Interviewer: A tryptophan on a helix stands out at this site, beside loops rich in acidic residues. The target is a contact-dependent growth inhibition system immunity protein from Nocardiopsis: MSNIEEKYPTIKKLFITYLHQDWTIDGENLPDLFENLKALQGMSADLIQEINSLLSENYSNEDLDYIFFNRWLAGYEPDEDEGETWHDVLRQIRSISESYSQK

The starting binder is a nanobody, numbered sequentially along its chain: QVQLVESGGGSVQPGESLRLSCQASGRDSNLRVMAWYRQAPGKQRELVARIKRSGSTAYGDSAWGRFTISRDNTRNTVYLQMTSLNVEDTAVYYCNGRNKDPGRPHVAIFYWGRGTQVTVSS

Computed backbone of the complex, before any changes:
């Protein structure tokens, strides 16, 4: 758990800098944020790589909740009423990032 | 809409104990998660412990083994029992709470208390 900040610096930057407690000032949802913020578009290749690596690990939803909420104070959260998990959020971010990544 | 009020801070000698309390009041004050953070002079704020409505707990590195977080859901109160205090524990301790925004999916709402000073010195 303590090593995740060193392994995934781009994911950390995403949550601390952009998905902070007031993230809705920049957009209504994740696709809107990426469209409105060129910095997020520029992070897309690194986000894809780091998300692929993180999802290959054995983190539980509770592990990710502790890190993203309690350690990083994310203002963006999964929609639990619809059964969404942090893994689902990361998959959505990866999908959005793929649309901006140039190969 | 939620107000968090800390109490129980003070000055103690190394090796002594303190118990901090934080009461939540207002609309929707049965918070999903309650937590203690602390900030020493010149340092960044750090997580001490958090507790979910279910009673599930997690501890930051500095608190593990010495501090215990507990929660009384009927009084909307969280406690931090601190033992074996040392000078490095001197800080302002902040109560924190988290709820879901009822009208906006994916939006977390955070509440912060004003903090209570803990000073450990001989």
């Amino acid at each position: 758990m303590s090593n995740i900040e060193e392994k995934y610096p781009t994911i950390k930057k995403l949550f601390i800098t952009y998905l902070h407690q007031d993230w809705t000032i920049d957009g209504e949802n994740l696709p809107d944020l990426f469209e409105n913020l060129k910095a997020l578009q520029g992070m897309s290749a690194d986000l894809i790589q780091e998300i692929n690596s993180l999802l290959s690990e054995n983190y539980s939803n509770e592990d990710l909740d502790y890190i993203f909420f309690n350690r990083w104070l994310a203002g963006y959260e999964p929609d639990e009423d619809e059964g969404e998990t942090w893994h689902d959020v990361l998959r959505q971010i990866r999908s959005i990032s793929e649309s901006y990544s140039q190969k | 809409q939620v107000q968090l009020v800390e109490s129980g801070g003070g000055s103690v000698q190394p090796g002594e104990s303190l118990r901090l309390s934080c009461q939540a009041s207002g609309r929707d004050s049965n918070l999903r998660v309650m937590a203690w953070y602390r900030q020493a002079p010149g340092k960044q704020r750090e997580l001490v412990a958090r507790i979910k409505r279910s009673g599930s707990t997690a501890y930051g590195d500095s608190a593990w083994g010495r501090f215990t977080i507990s929660r009384d859901n009927t009084r909307n109160t969280v406690y931090l029992q601190m033992t074996s205090l040392n000078v490095e524990d001197t800080a302002v301790y902040y109560c924190n709470g988290r709820n879901k925004d009822p009208g906006r999916p994916h939006v977390a709402i955070f509440y912060w208390g004003r903090g209570t000073q803990v000073t450990v010195s001989s």

How do they meet?

Designer: All structures and binding effects here are computed, not measured. The binder's CDR3 runs along the target's Leu73 to Asp79 and touches that tryptophan, Trp23. CDR2 and the framework face the target's helix around Tyr66 and Asn70.

Interviewer: Do R50K, R98A and R104Q together strengthen the binder's hold?

Designer: No, predicted binding gets much weaker. The binder adopts a different pose, with Lys50 against the target's Phe69 and Leu73 instead of Glu62 and Asn70. Ala98 gives up arginine's contacts with the target's Asp65 and Phe69, and Gln104 makes no lasting contact. No single mutation can be blamed.

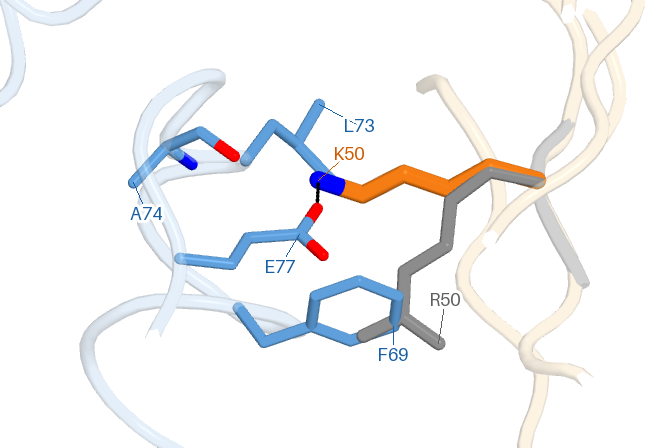
R50K near the target's Phe69, Leu73 and Ala74, with the old binder overlaid on the new pose, the old side chain gray, the new orange and target residues blue. The close-ups each come from a single predicted structure, whose polar contacts are dashed; some don't hold up in repeat predictions, and the text doesn't count them.

Interviewer: Can you tell me whether R50N damages the interface?

Designer: No, it likely benefits binding, and this becomes the best design so far. In CDR2, Arg50 forms a salt bridge with the target's Glu62 and rests against Asn70, whereas Asn50 hydrogen-bonds to Asn70. The short amide may fit better beside this helix. The binder loses other salt bridges too, but its Pro105 and Val107 gain contact with the target's Asp79 and Thr24.

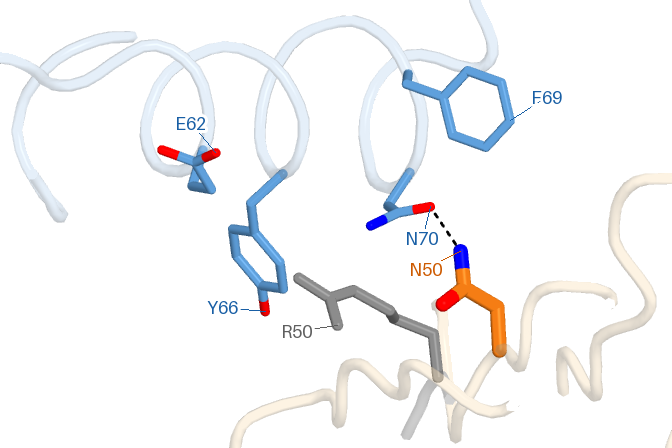
R50N with the target's Glu62, Tyr66, Phe69 and Asn70.

Interviewer: Would A58L be a step backward?

Designer: No, the prediction is more like standing still, so Ala58 stays. This CDR2 alanine only grazes the target's Tyr66 and Asn70. Leucine lies against both, but the added contact brings no clear gain.

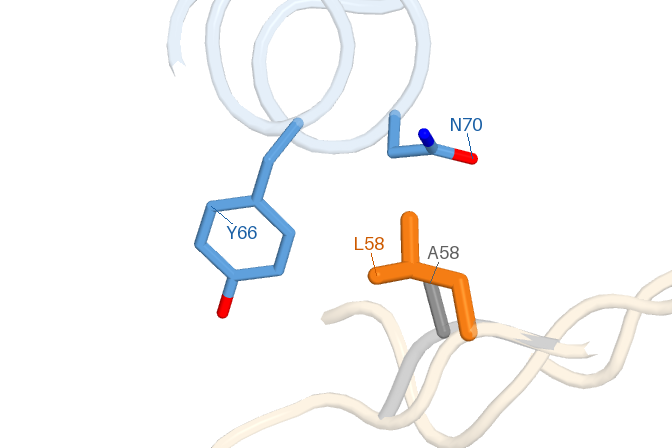
A58L with the target's Tyr66 and Asn70.

Interviewer: R32Y, R98I and H106K: keep or toss?

Designer: Toss; predicted binding is far worse. No reliable pose emerges, so the new contacts are unknown. The mutations replace CDR1's Arg32, which pairs with the target's Glu77; Arg98, now hydrogen-bonded to the backbone of the target's Phe69 and Ala74; and His106, which lines the target's loop from Tyr76 to Asp79.

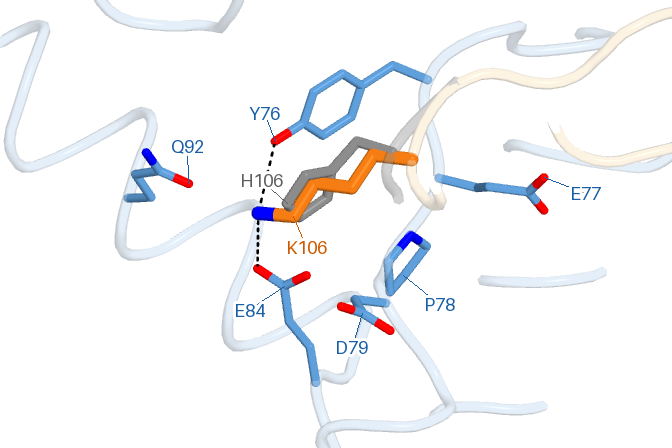
H106K with the target's Tyr76, Glu77, Pro78 and Asp79.

Interviewer: Does F110R tighten the hold on the target?

Designer: No, the modelled binding is far weaker. Phe110, in CDR3, covers the target's Gln21, Leu73, Ala74 and Gly75. Arginine turns to the backbone of the target's Phe69 and Ala74, while the binder's Arg98 loses its hydrogen bond to Phe69. The two arginines may compete, and the patch loses its aromatic cover.

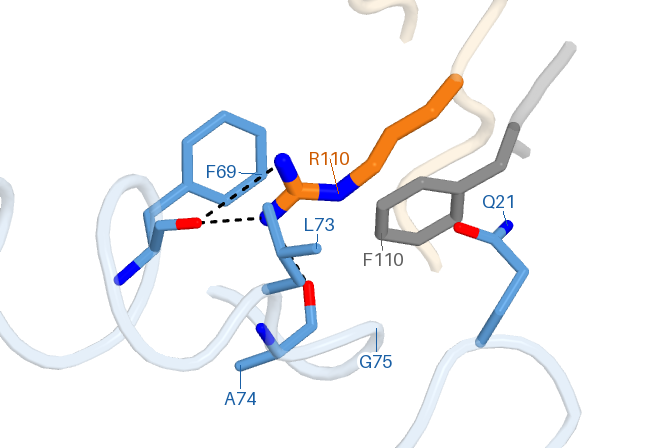
F110R with the target's Gln21, Phe69, Leu73 and Ala74.

Interviewer: Could you say whether F110D harms the interface?

Designer: Yes, binding likely suffers badly. Aspartate hydrogen-bonds to the target's Gln21 but leaves Leu73, Ala74 and Gly75. With either charge faring poorly, I infer that this patch prefers a broad nonpolar side chain.

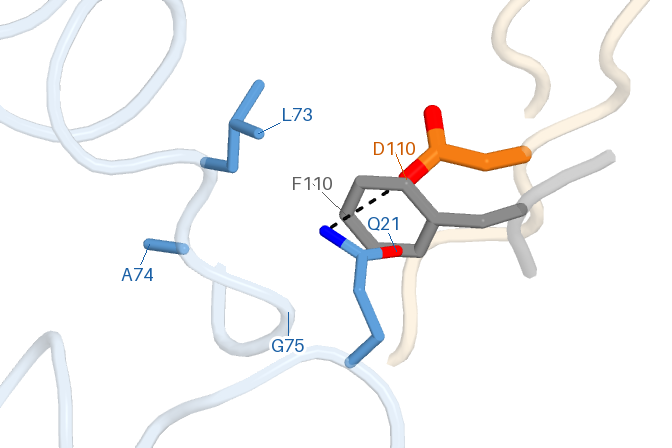
F110D with the target's Gln21, Leu73, Ala74 and Gly75.

Interviewer: Would R98L set this binder back?

Designer: Yes, predicted binding worsens sharply. Leucine at this CDR3 position still touches the target's Phe69, but its side chain cannot donate arginine's hydrogen bonds to the Phe69 and Ala74 backbone. Salt bridges gained elsewhere apparently don't compensate.

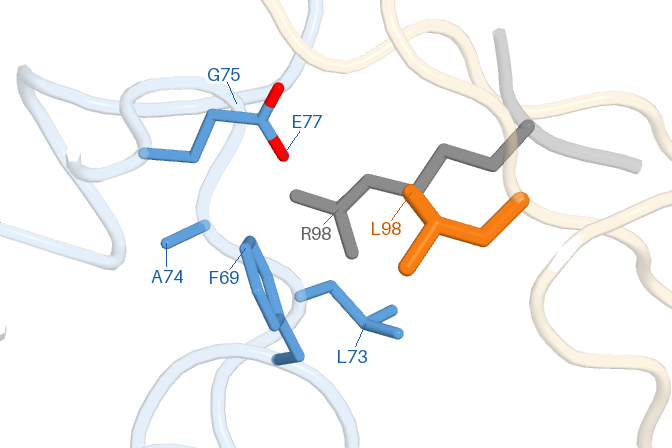
R98L with the target's Phe69, Leu73 and Ala74.

Interviewer: A108P: keep or toss, binding-wise?

Designer: Toss; binding is expected to fall steeply. Ala108, in CDR3, forms a backbone-to-backbone hydrogen bond with the target's Gly75. Proline touches the target's Phe69 and Gly75 through Glu77, but that bond disappears, plausibly because proline has no backbone NH. The binder's Arg98 also loses its bond to Phe69.

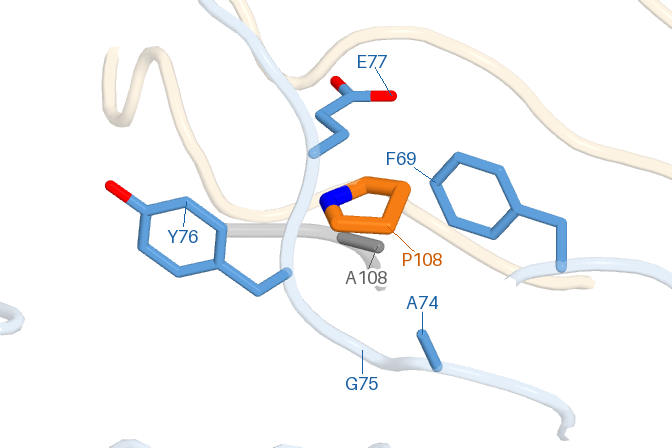
A108P with the target's Phe69, Gly75, Tyr76 and Glu77.

Interviewer: Does R98M strengthen binding?

Designer: No, it is predicted to be much weaker. Like leucine, methionine keeps contact with the target's Phe69 and loses the backbone hydrogen bonds. A long, flexible chain seems insufficient without arginine's charged, hydrogen-bonding tip.

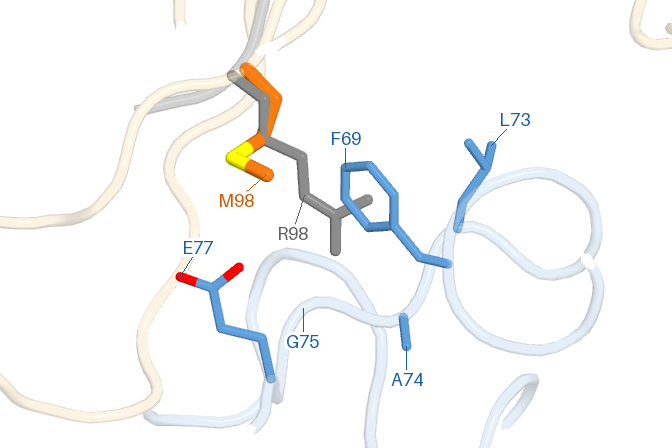
R98M with the target's Phe69, Leu73 and Ala74.

Interviewer: Can you tell whether S54D, A58L and H106Y together damage the interface?

Designer: No, they likely benefit binding, and all three enter the best design so far. Tyr106 keeps histidine's backbone bond to the target's Glu77 and its contact with Tyr76. It gives up Pro78, Asp79 and Glu84 to reach Trp23 and Asn29 and hydrogen-bond to the backbone of Glu28. In CDR2, Leu58 meets the target's Tyr66 and Asn70, while position 54 has no stable contact before or after. Since A58L alone changes little, tyrosine is the plausible contributor, though it isn't isolated.

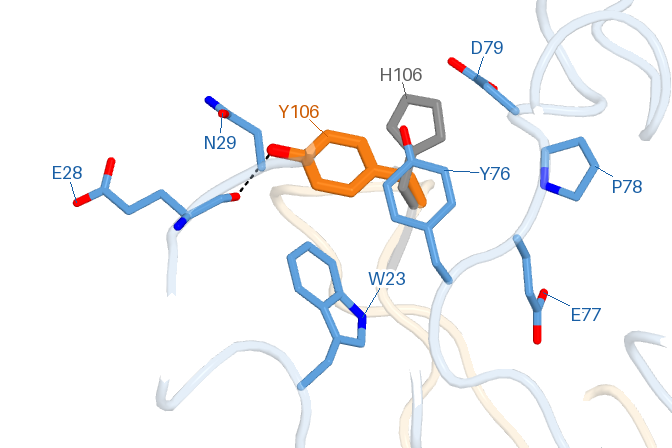
H106Y with the target's Trp23, Glu28, Asn29, Tyr76 and Glu77.

Interviewer: Would R32I, R98L and R104N be a step backward?

Designer: Yes, a large one in the prediction, and no trustworthy pose remains. The binder's Arg32 and Arg98 both form salt bridges with the target's Glu77 beforehand, whereas Arg104 merely brushes Thr24 and Glu28. R98L is costly alone, so it may explain much of this.

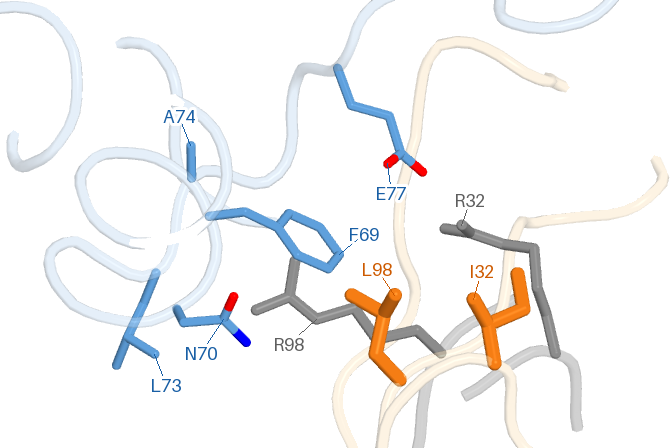
R98L and R32I with the target's Phe69, Leu73 and Glu77.

Interviewer: K52R: keep or toss?

Designer: Either; predicted binding is about the same, and Lys52 stays. This CDR2 lysine has no lasting contact here, while arginine forms a salt bridge with the target's Asp65. That pairing may gain little over contact with water.

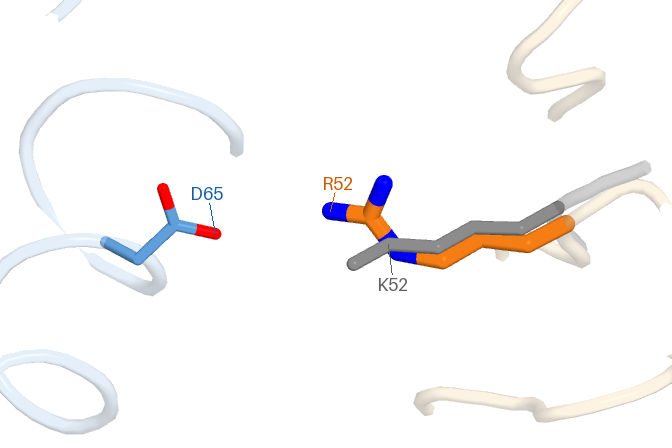
K52R with the target's Asp65.

Interviewer: Do L58V, R98E and K100R improve the binder's grip?

Designer: No, computed binding gets weaker. Val58 keeps the target's Tyr66 but loses Asn70. Glu98 loses the bond to the target's Phe69 backbone and puts a negative charge near Glu77. Arg100 pairs with the target's Glu77 and Glu80, which lysine hardly touches. That may offset some repulsion, but the effects can't be separated.

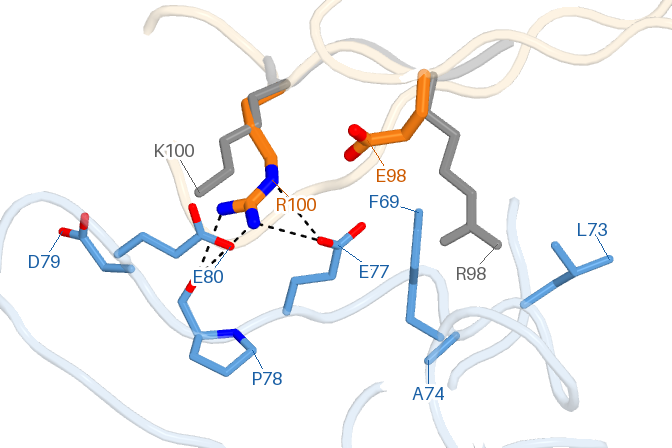
R98E and K100R with the target's Phe69, Glu77 and Glu80.

Interviewer: Would you be able to say whether Y106G, V107I and F110H hurt the interface?

Designer: Yes, binding likely suffers severely, with no dependable pose to inspect. Glycine removes the ring lying against the target's Trp23 and Tyr76, isoleucine enlarges the side chain at Trp23 and Thr24, and histidine puts a more polar ring where phenylalanine covers Leu73. Any of these could contribute.

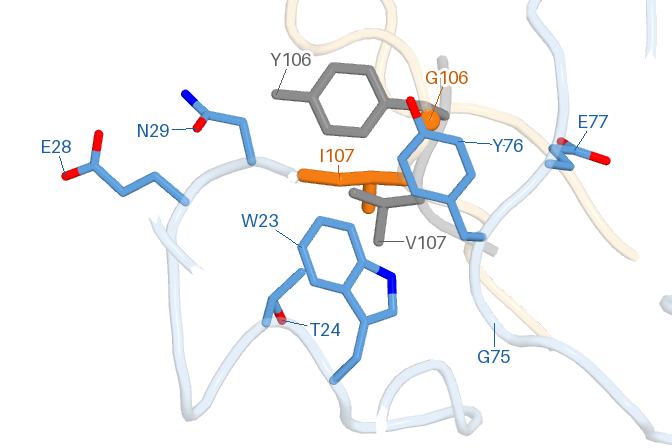
Y106G and V107I with the target's Trp23, Thr24, Asn29 and Tyr76.

Interviewer: Would L58I, P105L and Y106M move the binder backward?

Designer: Yes, modelled binding worsens. Met106 retains the target's Trp23, Tyr76 and Glu77, but loses Asn29 and the hydrogen bond to Glu28. Ile58 loses the target's Asn70, and Leu105 touches Asp79 as proline does. Tyrosine's missing hydroxyl is one possible cause.

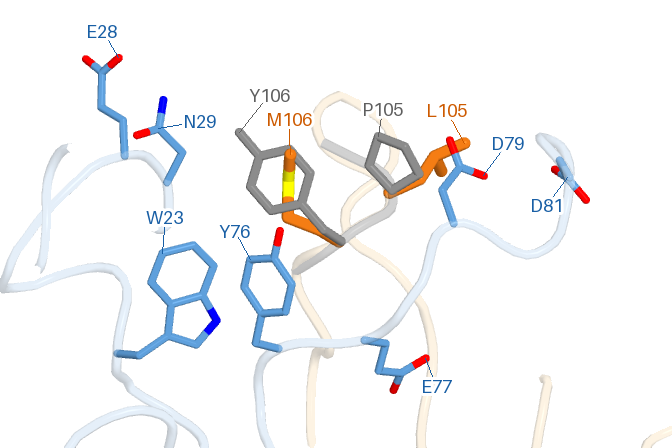
Y106M and P105L with the target's Trp23, Glu28, Asn29 and Asp79.

Interviewer: L58M, V107F and F110M: keep or toss?

Designer: Toss; predicted binding drops heavily. Met110 holds the target's Gln21 and Leu73 but misses Ala74 and Gly75, and Met58 loses Asn70. Phe107 meets the target's Trp23 and Thr24 as valine does, yet the binder's Tyr106 leaves Trp23, perhaps crowded out. The blame may be shared.

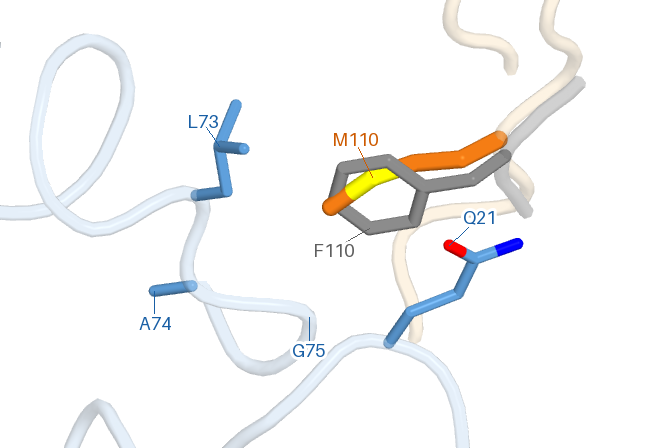
F110M with the target's Gln21, Leu73, Ala74 and Gly75.

Interviewer: Does A108S strengthen how the binder holds on?

Designer: Yes, it strengthens predicted binding and gives the best design so far. Serine preserves alanine's backbone bond to the target's Gly75 and its contact with Gly75 and Glu77, then adds a hydrogen bond to Glu77. Unlike proline, it seems to offer something new without disturbing the backbone pairing.

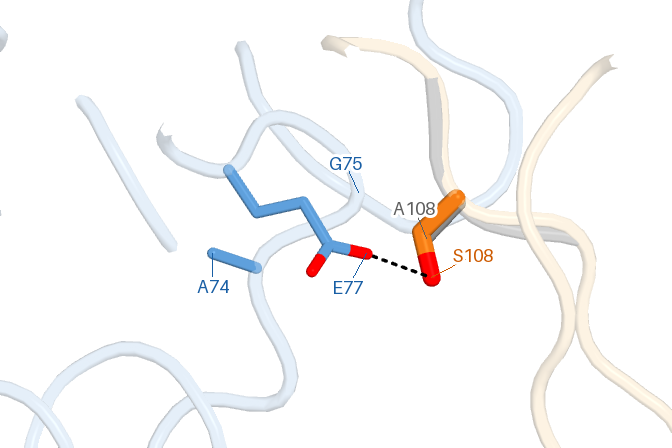
A108S with the target's Ala74, Gly75 and Glu77.

Interviewer: Which design is best overall?

Designer: That one, carrying R50N, S54D, A58L, H106Y and A108S. Its predicted binding is far better than the starting design's, and its interface is modelled with confidence.

Final sequence: QVQLVESGGGSVQPGESLRLSCQASGRDSNLRVMAWYRQAPGKQRELVANIKRDGSTLYGDSAWGRFTISRDNTRNTVYLQMTSLNVEDTAVYYCNGRNKDPGRPYVSIFYWGRGTQVTVSS

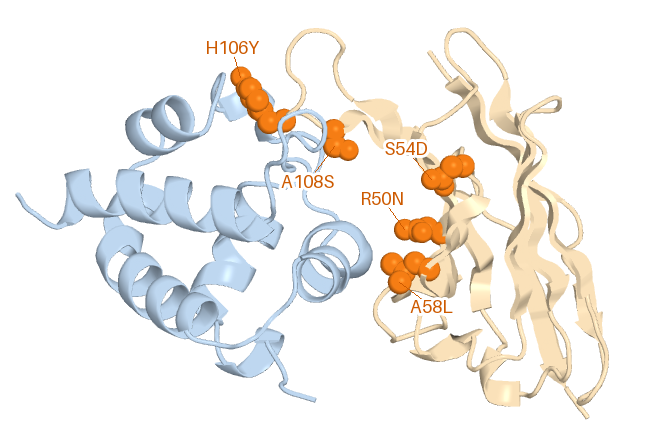
The final complex, with the target pale blue, the binder pale orange and side chains that differ from the start as orange spheres.

Interviewer: What does this target want from a binder?

Designer: The predictions favor a CDR3 that pairs backbone to backbone with the target's Gly75 and Glu77. They favor arginine at binder position 98, bonding to the backbone of the target's Phe69 and Ala74, and phenylalanine at 110, over Leu73 to Gly75. Binder position 108 suits a small hydrogen-bond donor facing Glu77, and position 50 a short amide facing Asn70. Tyrosine at 106 and valine at 107, beside the target's Trp23, also look suitable, though that evidence comes from combined mutations.

They argue against a nonpolar side chain at 98, a charge at 110 and proline at 108. Extra contact alone, whether from Leu58 or an Arg52 salt bridge, brings little predicted benefit.